The target is a lipid/polyisoprenoid-binding YceI-like domain-containing protein from bacteria, and the binder is a 69-residue minibinder.

Target sequence: MKKCLLIVLILLCSMVYAQENYKGKISLVFNKKKIELPFNIVSLRKENNIIINARAELNKENIHQLINIQLSLKDLSTNERSIDVSKSFLFEMRNRMSKQQYGNILLLSLDRNTNKSNIRYSEKGYRWKIASFNLSMGLTEISFVENRLIIKGKFNIEAWSEESKEPFKPVVEIKNGKFEIII
Starting binder sequence: VNLSEPMFDALEAYYEEGTPKSGKMQVRDDDFELVDATVTATVVDNVLRVEARIDGSDEVFVEEERLPD

In silico complex, binder last:
Amino acid sequence: MKKCLLIVLILLCSMVYAQENYKGKISLVFNKKKIELPFNIVSLRKENNIIINARAELNKENIHQLINIQLSLKDLSTNERSIDVSKSFLFEMRNRMSKQQYGNILLLSLDRNTNKSNIRYSEKGYRWKIASFNLSMGLTEISFVENRLIIKGKFNIEAWSEESKEPFKPVVEIKNGKFEIII
Amino acid sequence: VNLSEPMFDALEAYYEEGTPKSGKMQVRDDDFELVDATVTATVVDNVLRVEARIDGSDEVFVEEERLPD
Repeated sequence: MKKCLLIVLILLCSMVYAQENYKGKISLVFNKKKIELPFNIVSLRKENNIIINARAELNKENIHQLINIQLSLKDLSTNERSIDVSKSFLFEMRNRMSKQQYGNILLLSLDRNTNKSNIRYSEKGYRWKIASFNLSMGLTEISFVENRLIIKGKFNIEAWSEESKEPFKPVVEIKNGKFEIII
Repeated sequence: VNLSEPMFDALEAYYEEGTPKSGKMQVRDDDFELVDATVTATVVDNVLRVEARIDGSDEVFVEEERLPD
């Protein structure tokens, strides 16, 4: 037996193992800057509702980027072409690009139980007072593939502040928000 | 239990006042419901640590965030 055969087998096993660990990703354009991160941790919990959590985190040298998503769904049985927006949605983003600066912190929640929504935004340590915001969010896919649950969605977020010197321009702009969660 | 809200409160207080916020707060439980919790936020070695204990439970949940130098 040649050592080359063993090396090939090890590489093939590593490729299969790596594929099994993929949990999906999230991408968006935050104030004209593209962010794309793989999810590190995903989970599903089923009680009265189905709660899905997904966390994407990059932490290197001077950079920390973190995105958390929580979805509350009534159930998983929906039409392929039309999926009602979940009963609740939480989106958190932390983005720090320097060890010497405070990062940006965005937290948005839509709570079906209280029929309320909230957005909080701090830009490099400055807390913006948000006057209004607009959230567009929808699920585009819920499917089961090879014993794994795949959930895809799209979202956009815009928020305005009375403190802004340019009141027509949002202080928060998230465009082309897309996520794929594989559990 | 989701710690996003108490983490935001602690980070915001740290940015504005130099100390993280601790105390009674509401957190999201595993059913996406707001419940009362006791939150402890501390800073050690440039790491903000938020601990939350749901009132009436002995479970503790932890989230951490690295802070600027």

The target site is a sheet surface with loops at its edges. Ile51, Leu71, Phe89, Leu90, Ile105 and Leu107 offer nonpolar surface, while Arg45, Arg55, Arg94, Arg120 and Arg127 bring positive charge. Glu47 and Asp111 add negative charge, and Gln100, Gln101 and Tyr102 line a loop. The starting binder covers this site with helix 1, strands 1, 2 and 4, and nearby loops. Every structure and every outcome here is a computed prediction, not an assay result, so whether any of these designs really binds is unknown. The starting binder is the first baseline, and each step is compared with the baseline of that moment.

Problem: The substitution is p.Glu12Asp/Asp30Trp. On helix 1, binder Glu12 forms salt bridges with target Arg120 and Arg127. In a loop, binder Asp30 forms one with Arg45. What happens when the first acid is shortened and the second becomes a large aromatic?

Solution: The double substitution is expected to help, and it becomes the baseline. Asp12 keeps its salt bridge with Arg127 but loses the one with Arg120, while Trp30 packs against Arg45 and Asn53. A broad aromatic can plausibly make up for a lost charge pair by covering the arginine side chain, though the two changes are not tested apart.

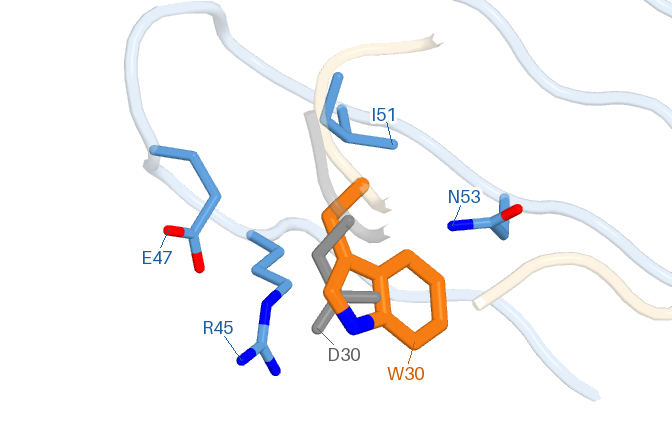
Close-up of p.Asp30Trp, with the old side chain in gray, the new one in orange and target residues Arg45, Glu47, Ile51 and Asn53 in blue. Here and below, any dashes link polar atoms that lie close in one sampled model; the text follows the consensus of the predictions, so the two can differ.

Problem: The substitution is p.Phe8Tyr/Arg28Tyr. Helix residue Phe8 packs on Ile105, Leu107, Arg120 and Tyr121. Arg28, on strand 1, forms a salt bridge with Asp111. Does a tyrosine serve at both places?

Solution: Predicted binding is about the same, so the baseline stays. Tyr8 keeps the packing and adds a hydrogen bond to the backbone of Tyr121, but Tyr28 has no steady target contact. One possible reading is that the gain at 8 offsets the lost charge pair at 28.

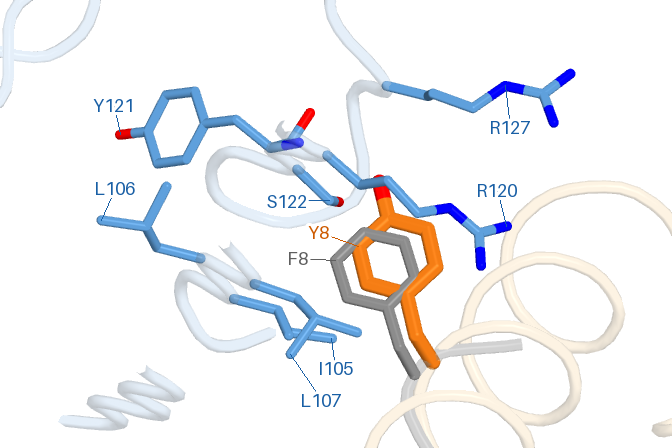
Close-up of p.Phe8Tyr with target residues Ile105, Leu106, Leu107, Arg120, Tyr121, Ser122 and Arg127.

Problem: The substitution is p.Trp30Tyr/Phe32Met. Trp30 packs on Arg45 and Asn53. Phe32, on strand 2, packs on Gln70, Ser88, Leu90 and Asp111. How does a smaller aromatic do beside a flexible, unbranched side chain?

Solution: This pair outperforms the baseline in silico and replaces it. Tyr30 packs on Arg45 and Glu47, and Met32 reaches Ile51, Gln70, Leu71, Ser72, Ser88 and Phe89. Nearby, Arg28 trades its salt bridge with Asp111 for packing on Leu90 and a hydrogen bond to Ser109. Methionine's flexibility probably suits this mixed surface, but the pair shares the credit.

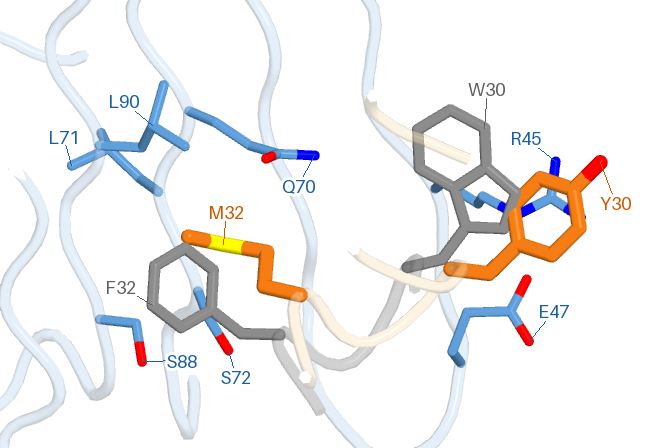
Close-up of p.Trp30Tyr/Phe32Met with target residues Arg45, Glu47, Gln70, Leu71, Ser72, Ser88 and Leu90.

Problem: The substitution is p.Asp12Glu/Tyr30Asp, which restores the starting residues at both positions. Asp12 pairs with Arg127 and hydrogen-bonds to Ser122, and Tyr30 packs on Arg45 and Glu47. Are the original acids the better choice now?

Solution: The variant is inferior by the score, and the baseline stays. Glu12 bridges both Arg120 and Arg127 but no longer bonds to Ser122. Asp30 pairs with Arg45 yet sits close to Glu47, and that like charge may offset some of the benefit. More salt bridges do not bring a better prediction here.

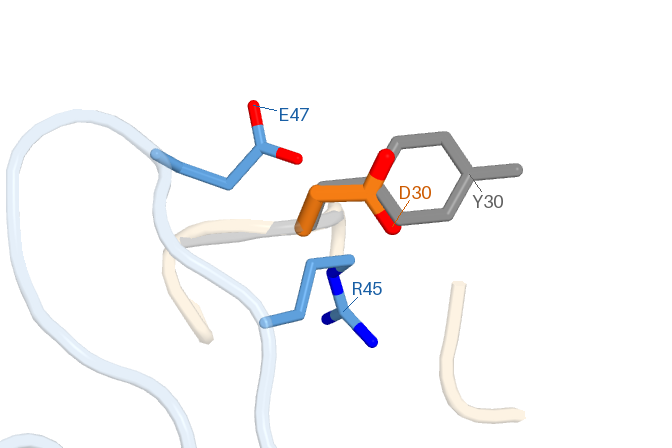
Close-up of p.Tyr30Asp with target residues Arg45 and Glu47.

Problem: The substitution is p.Asn2Leu/Glu65Arg. Near the start of the chain, Asn2 hydrogen-bonds to Gln70 and packs on it. On strand 4, Glu65 hydrogen-bonds to His64 and forms a salt bridge with Arg94. What follows from a nonpolar residue at 2 and a reversed charge at 65?

Solution: This is a far poorer predicted binder, and the baseline stays. The model settles on no reliable placement for the variant, so no new contacts can be read from it. Arg65 would bring positive charge towards Arg94, a likely source of repulsion, but the share owed to Leu2 is unknown.

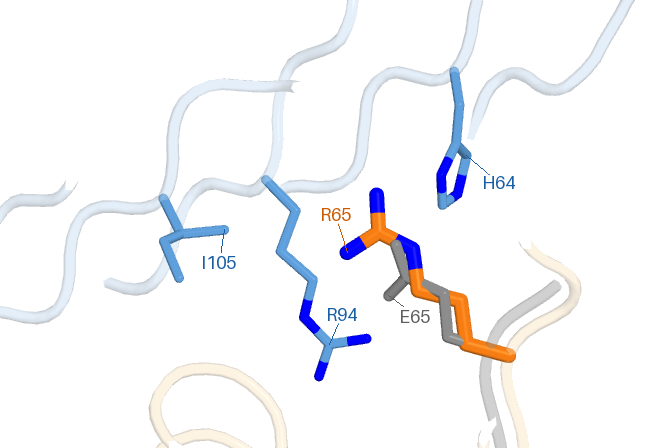
Close-up of p.Glu65Arg, with the variant laid onto the earlier design's pose, and target residues His64, Arg94 and Ile105.

Problem: The substitution is p.Tyr15Lys/Pro68Gly. Tyr15, on helix 1, packs on Tyr102 and Gly125, and Pro68, in a loop near the chain's end, packs on Arg96 and Gln101. Can a charged chain and a bare glycine take over?

Solution: Predicted binding is far weaker, and the baseline stays. The binder adopts a different pose, in which Lys15 hydrogen-bonds to the backbone of Arg127 and Gly68 makes a backbone-to-backbone bond with Lys124. Both substitutions remove packing surface, which probably matters, but their effects cannot be separated.

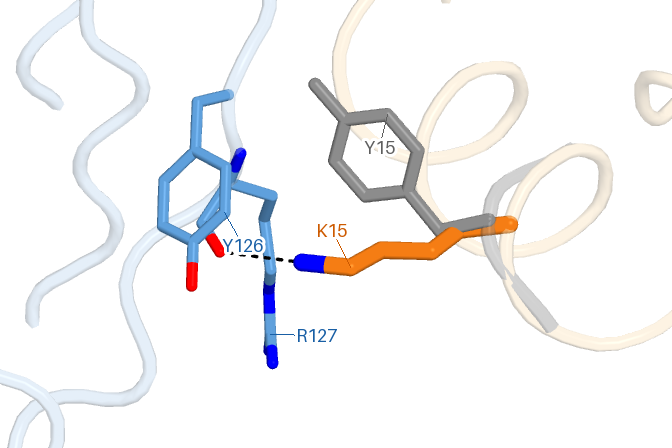
Close-up of p.Tyr15Lys, with the old binder laid onto the new pose, and target residues Tyr126 and Arg127.

Problem: The substitution is p.Asn2Gln/Glu33Lys. Asn2 bonds to and packs on Gln70. Glu33, on strand 2, lies close to Asp111, which has the same charge. Do a longer amide and a reversed charge improve matters?

Solution: The pair is expected to hurt, and the baseline stays. Gln2 makes only slight contact with Gln70 and Leu90, and Lys33 finds no steady partner on the target. The longer amide seems to fit less well than asparagine, while removing the like charge at 33 brings no visible new contact.

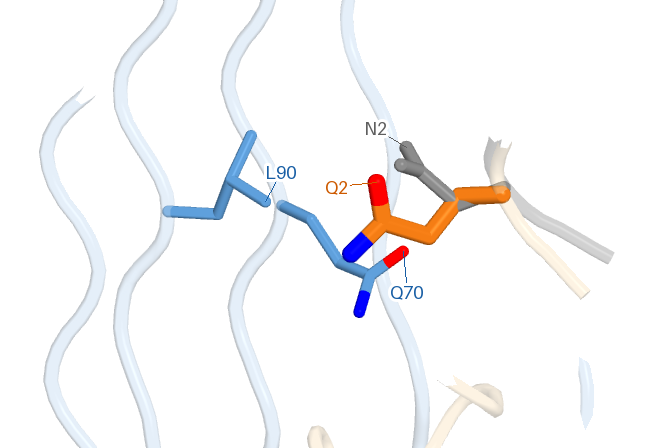
Close-up of p.Asn2Gln with target residues Gln70 and Leu90.

Problem: The substitution is p.Leu11Trp/Asp12Asn. Leu11 packs on Arg94 and Ile105 from helix 1. Its neighbor Asp12 holds Arg127 by charge and bonds to Ser122. What do a much bulkier side chain and a neutral one do?

Solution: By the score, this variant is far inferior, and the baseline stays. Trp11 packs on Arg96 and Ile105. Asn12 still bonds to Ser122 and packs on Arg127, but its salt bridge is gone, as expected for a neutral side chain. How much of the loss belongs to Trp11 is unresolved.

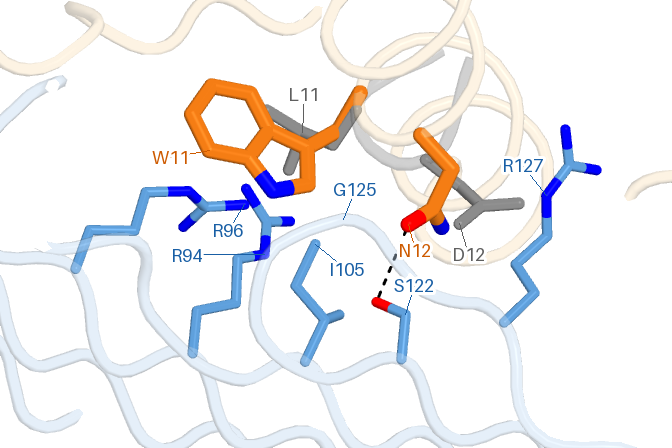
Close-up of p.Leu11Trp/Asp12Asn with target residues Arg94, Arg96, Ile105, Ser122, Gly125 and Arg127.

Problem: The substitution is p.Met7Trp/Leu11Met. On helix 1, Met7 packs on Arg94, and Leu11 packs on Arg94 and Ile105. Can the helix carry its bulk at position 7 instead?

Solution: The variant underperforms in silico by a wide margin, and the baseline stays. The pose shifts: Trp7 packs on Ile105, Met11 moves to Ser122, and Asn2 loses its bond to Gln70. Tryptophan's size may force the shift, but position 11 changes too.

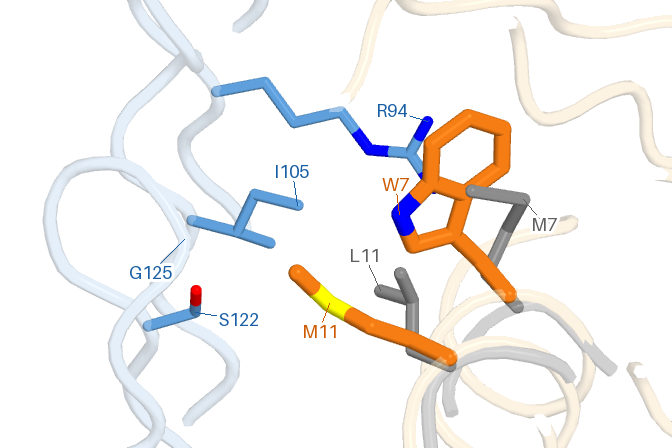
Close-up of p.Met7Trp/Leu11Met, with the old binder laid onto the new pose, and target residues Arg94, Ile105, Ser122 and Gly125.

Problem: The substitution is p.Met7Phe, made alone. Met7 packs on Arg94. Is a smaller aromatic than tryptophan acceptable here?

Solution: Predicted binding is far weaker, and the baseline stays. The pose differs again, and Phe7 packs on Ile105 rather than Arg94. Because nothing else changes, the loss belongs to this substitution; a rigid ring probably fits less easily than flexible methionine.

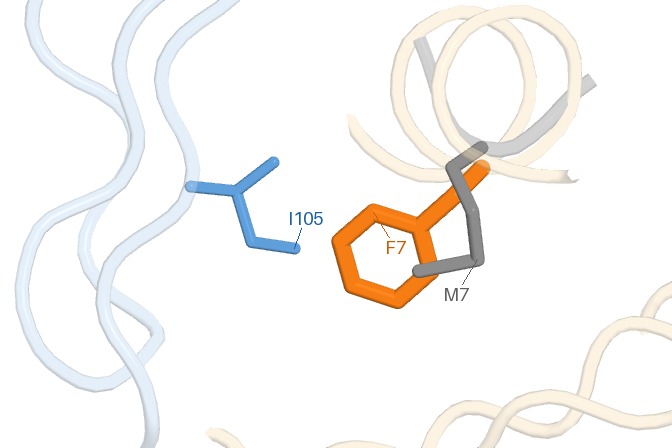
Close-up of p.Met7Phe, with the old binder laid onto the new pose, and target residue Ile105.

Problem: The substitution is p.Tyr30Gly/Asp31Ser. In their shared loop, Tyr30 packs on Arg45 and Glu47, while Asp31 packs on Glu47 and Asn48 and hydrogen-bonds to Asn48. How much do these side chains matter?

Solution: The trimmed loop makes a poorer predicted binder, and the baseline stays. Gly30 and Ser31 each keep only faint contact with Glu47 and Ile51. The lost side-chain surface is the likely reason, though the two positions change together.

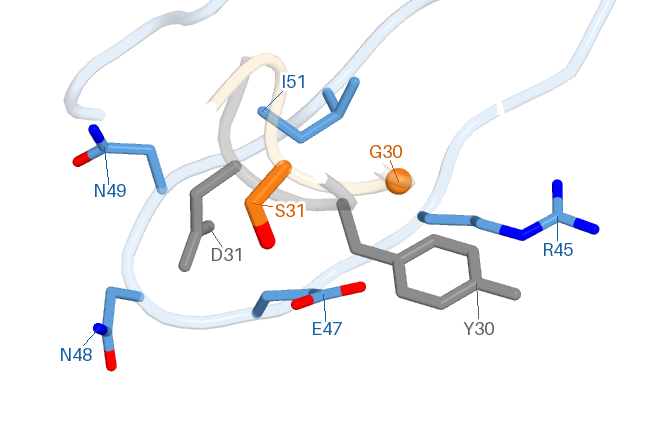
Close-up of p.Tyr30Gly/Asp31Ser with target residues Arg45, Glu47, Asn48, Asn49 and Ile51.

Problem: The substitution is p.Phe8Ala, made alone. Phe8 packs on Ile105, Leu107, Arg120 and Tyr121. What is its ring worth?

Solution: The change is expected to hurt, and the baseline stays. Ala8 touches only Ile105, and Asp12 switches its salt bridge from Arg127 to Arg120. Alanine is probably too small to cover the surface that phenylalanine fills.

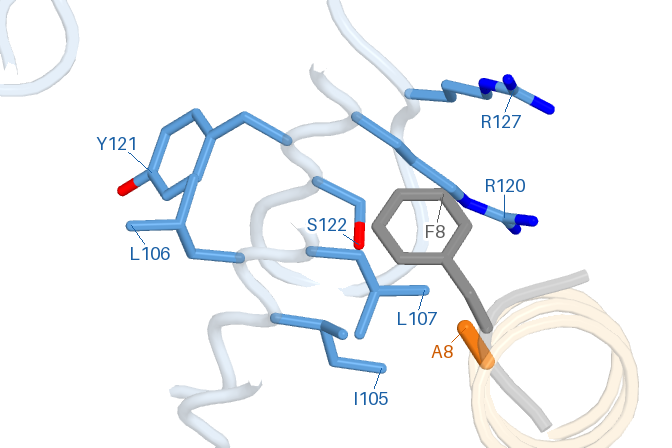
Close-up of p.Phe8Ala with target residues Ile105, Leu106, Leu107, Arg120, Tyr121, Ser122 and Arg127.

Problem: The substitution is p.Leu67Val, made alone. Leu67 lies in the loop after strand 4 and has no steady target contact. Can a change here matter at all?

Solution: Valine is superior by the score, and this design becomes the baseline. Val67 has no steady target contact either, and neighboring Pro68 even loses its packing on Arg96. The contacts do not explain the gain.

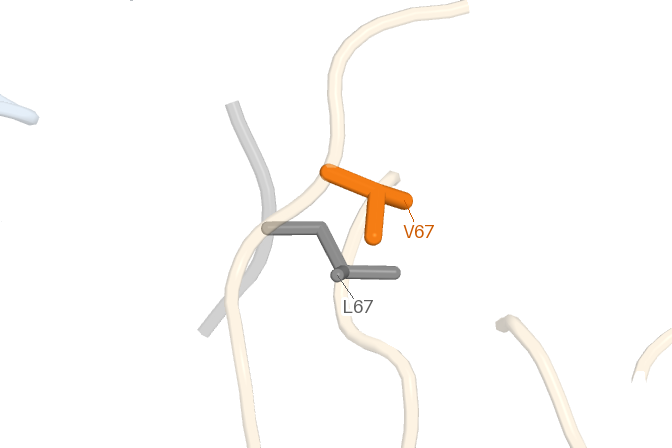
Close-up of p.Leu67Val, with no target residue close enough to be drawn.

Problem: The substitution is p.Phe8Tyr/Pro68Asn. Phe8 now packs on Arg127 as well as Ile105, Leu107, Arg120 and Tyr121, and Pro68 packs on Gln100, Gln101 and Tyr102. Does tyrosine do well at 8 with a polar residue at 68?

Solution: Predicted binding is weaker, and the baseline stays. Tyr8 keeps most of its packing and gains hydrogen bonds to Ser122 and to the backbone of Tyr121. Asn68 makes only slight contact with Lys99 and Tyr102. The loss of proline's packing may outweigh the new bonds, but the pair does not prove it.

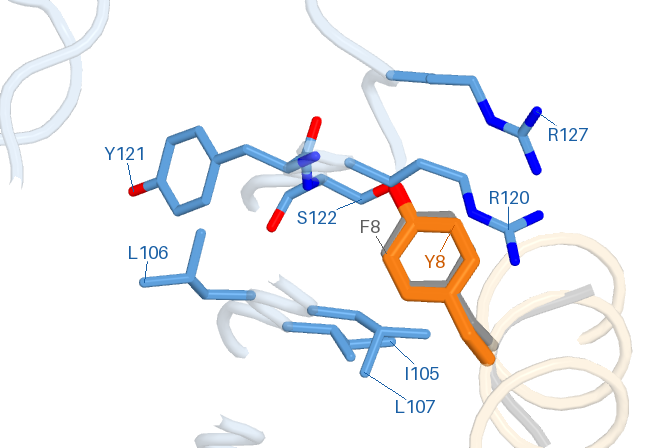
Close-up of p.Phe8Tyr with target residues Ile105, Leu106, Leu107, Arg120, Tyr121, Ser122 and Arg127.

Problem: The substitution is p.Phe8Ala again, alone, now on the baseline that carries Val67. Phe8 has the same five packing partners as in the previous step. Does the new background change the answer?

Solution: Alanine is far inferior by the score, and the baseline stays. Ala8 packs only on Arg120, and Asn2 and Met7 lose their packing on Gln70 and Arg94. As before, the likely cause is the missing nonpolar bulk.

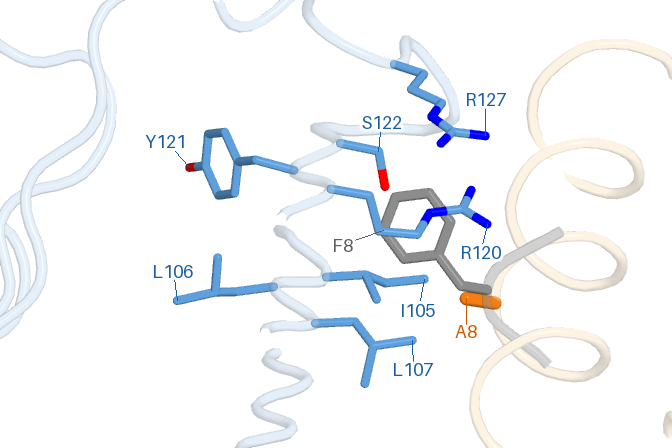
Close-up of p.Phe8Ala with target residues Ile105, Leu106, Leu107, Arg120, Tyr121, Ser122 and Arg127.

Problem: The substitution is p.Tyr15His/Glu65Ile. Tyr15 packs on Tyr102 and Gly125 and hydrogen-bonds to the backbone of Gly103. Glu65 bonds to His64 and pairs with Arg94. Can a smaller ring and a nonpolar chain replace them?

Solution: The variant is a far poorer predicted binder, and the baseline stays. In a different pose, His15 has only weak contact with Gly125 and Arg127, and Ile65 with Gln101 and Ile105. Isoleucine has no charge to pair with Arg94, a plausible part of the loss, but the two effects are not separated.

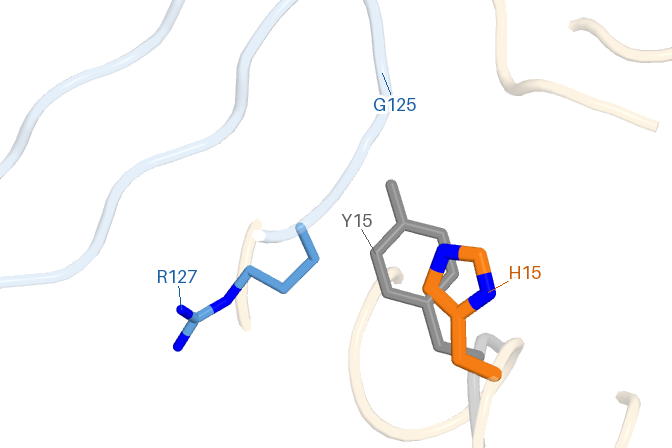
Close-up of p.Tyr15His, with the old binder laid onto the new pose, and target residues Gly125 and Arg127.

The best design overall is the one that gains p.Leu67Val. It differs from the start by p.Glu12Asp/Asp30Tyr/Phe32Met/Leu67Val, and its predicted binding is far stronger than the start's.

Final binder sequence: VNLSEPMFDALDAYYEEGTPKSGKMQVRDYDMELVDATVTATVVDNVLRVEARIDGSDEVFVEEERVPD

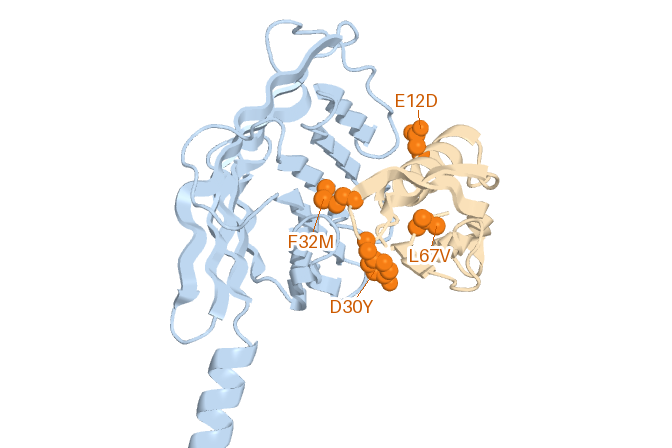
The whole final complex, with the target in pale blue, the binder in pale orange and the side chains that differ from the start as orange spheres.

What does this target want from a binder? The predictions favor a helix that sets nonpolar side chains against Ile105, Leu107 and the arginines around them. The clearest lessons come from single substitutions: position 8 needs a large aromatic, since alanine loses twice, and position 7 favors methionine over phenylalanine. Tyrosine at 8 remains unsettled, because it is tried only alongside other changes.

The other lessons rest on pairs and are less certain. Leucine at 11 and tyrosine at 15 are best kept. Acids at 12 and 65 suit Arg127 and Arg94, and neutral or positive replacements there appear only in losing pairs. Asparagine at 2 suits Gln70, and proline at 68 suits the loop around Gln101 and Tyr102. Tyrosine at 30 covers Arg45, and methionine at 32 spreads over the mixed surface from Ile51 to Phe89. Valine at 67 helps for reasons the contacts do not show.

The changes to avoid are positive charge near Arg94, lost bulk at position 8, and aromatic rings at position 7. A new hydrogen bond or salt bridge is not enough by itself, since several variants gain one and still fall behind.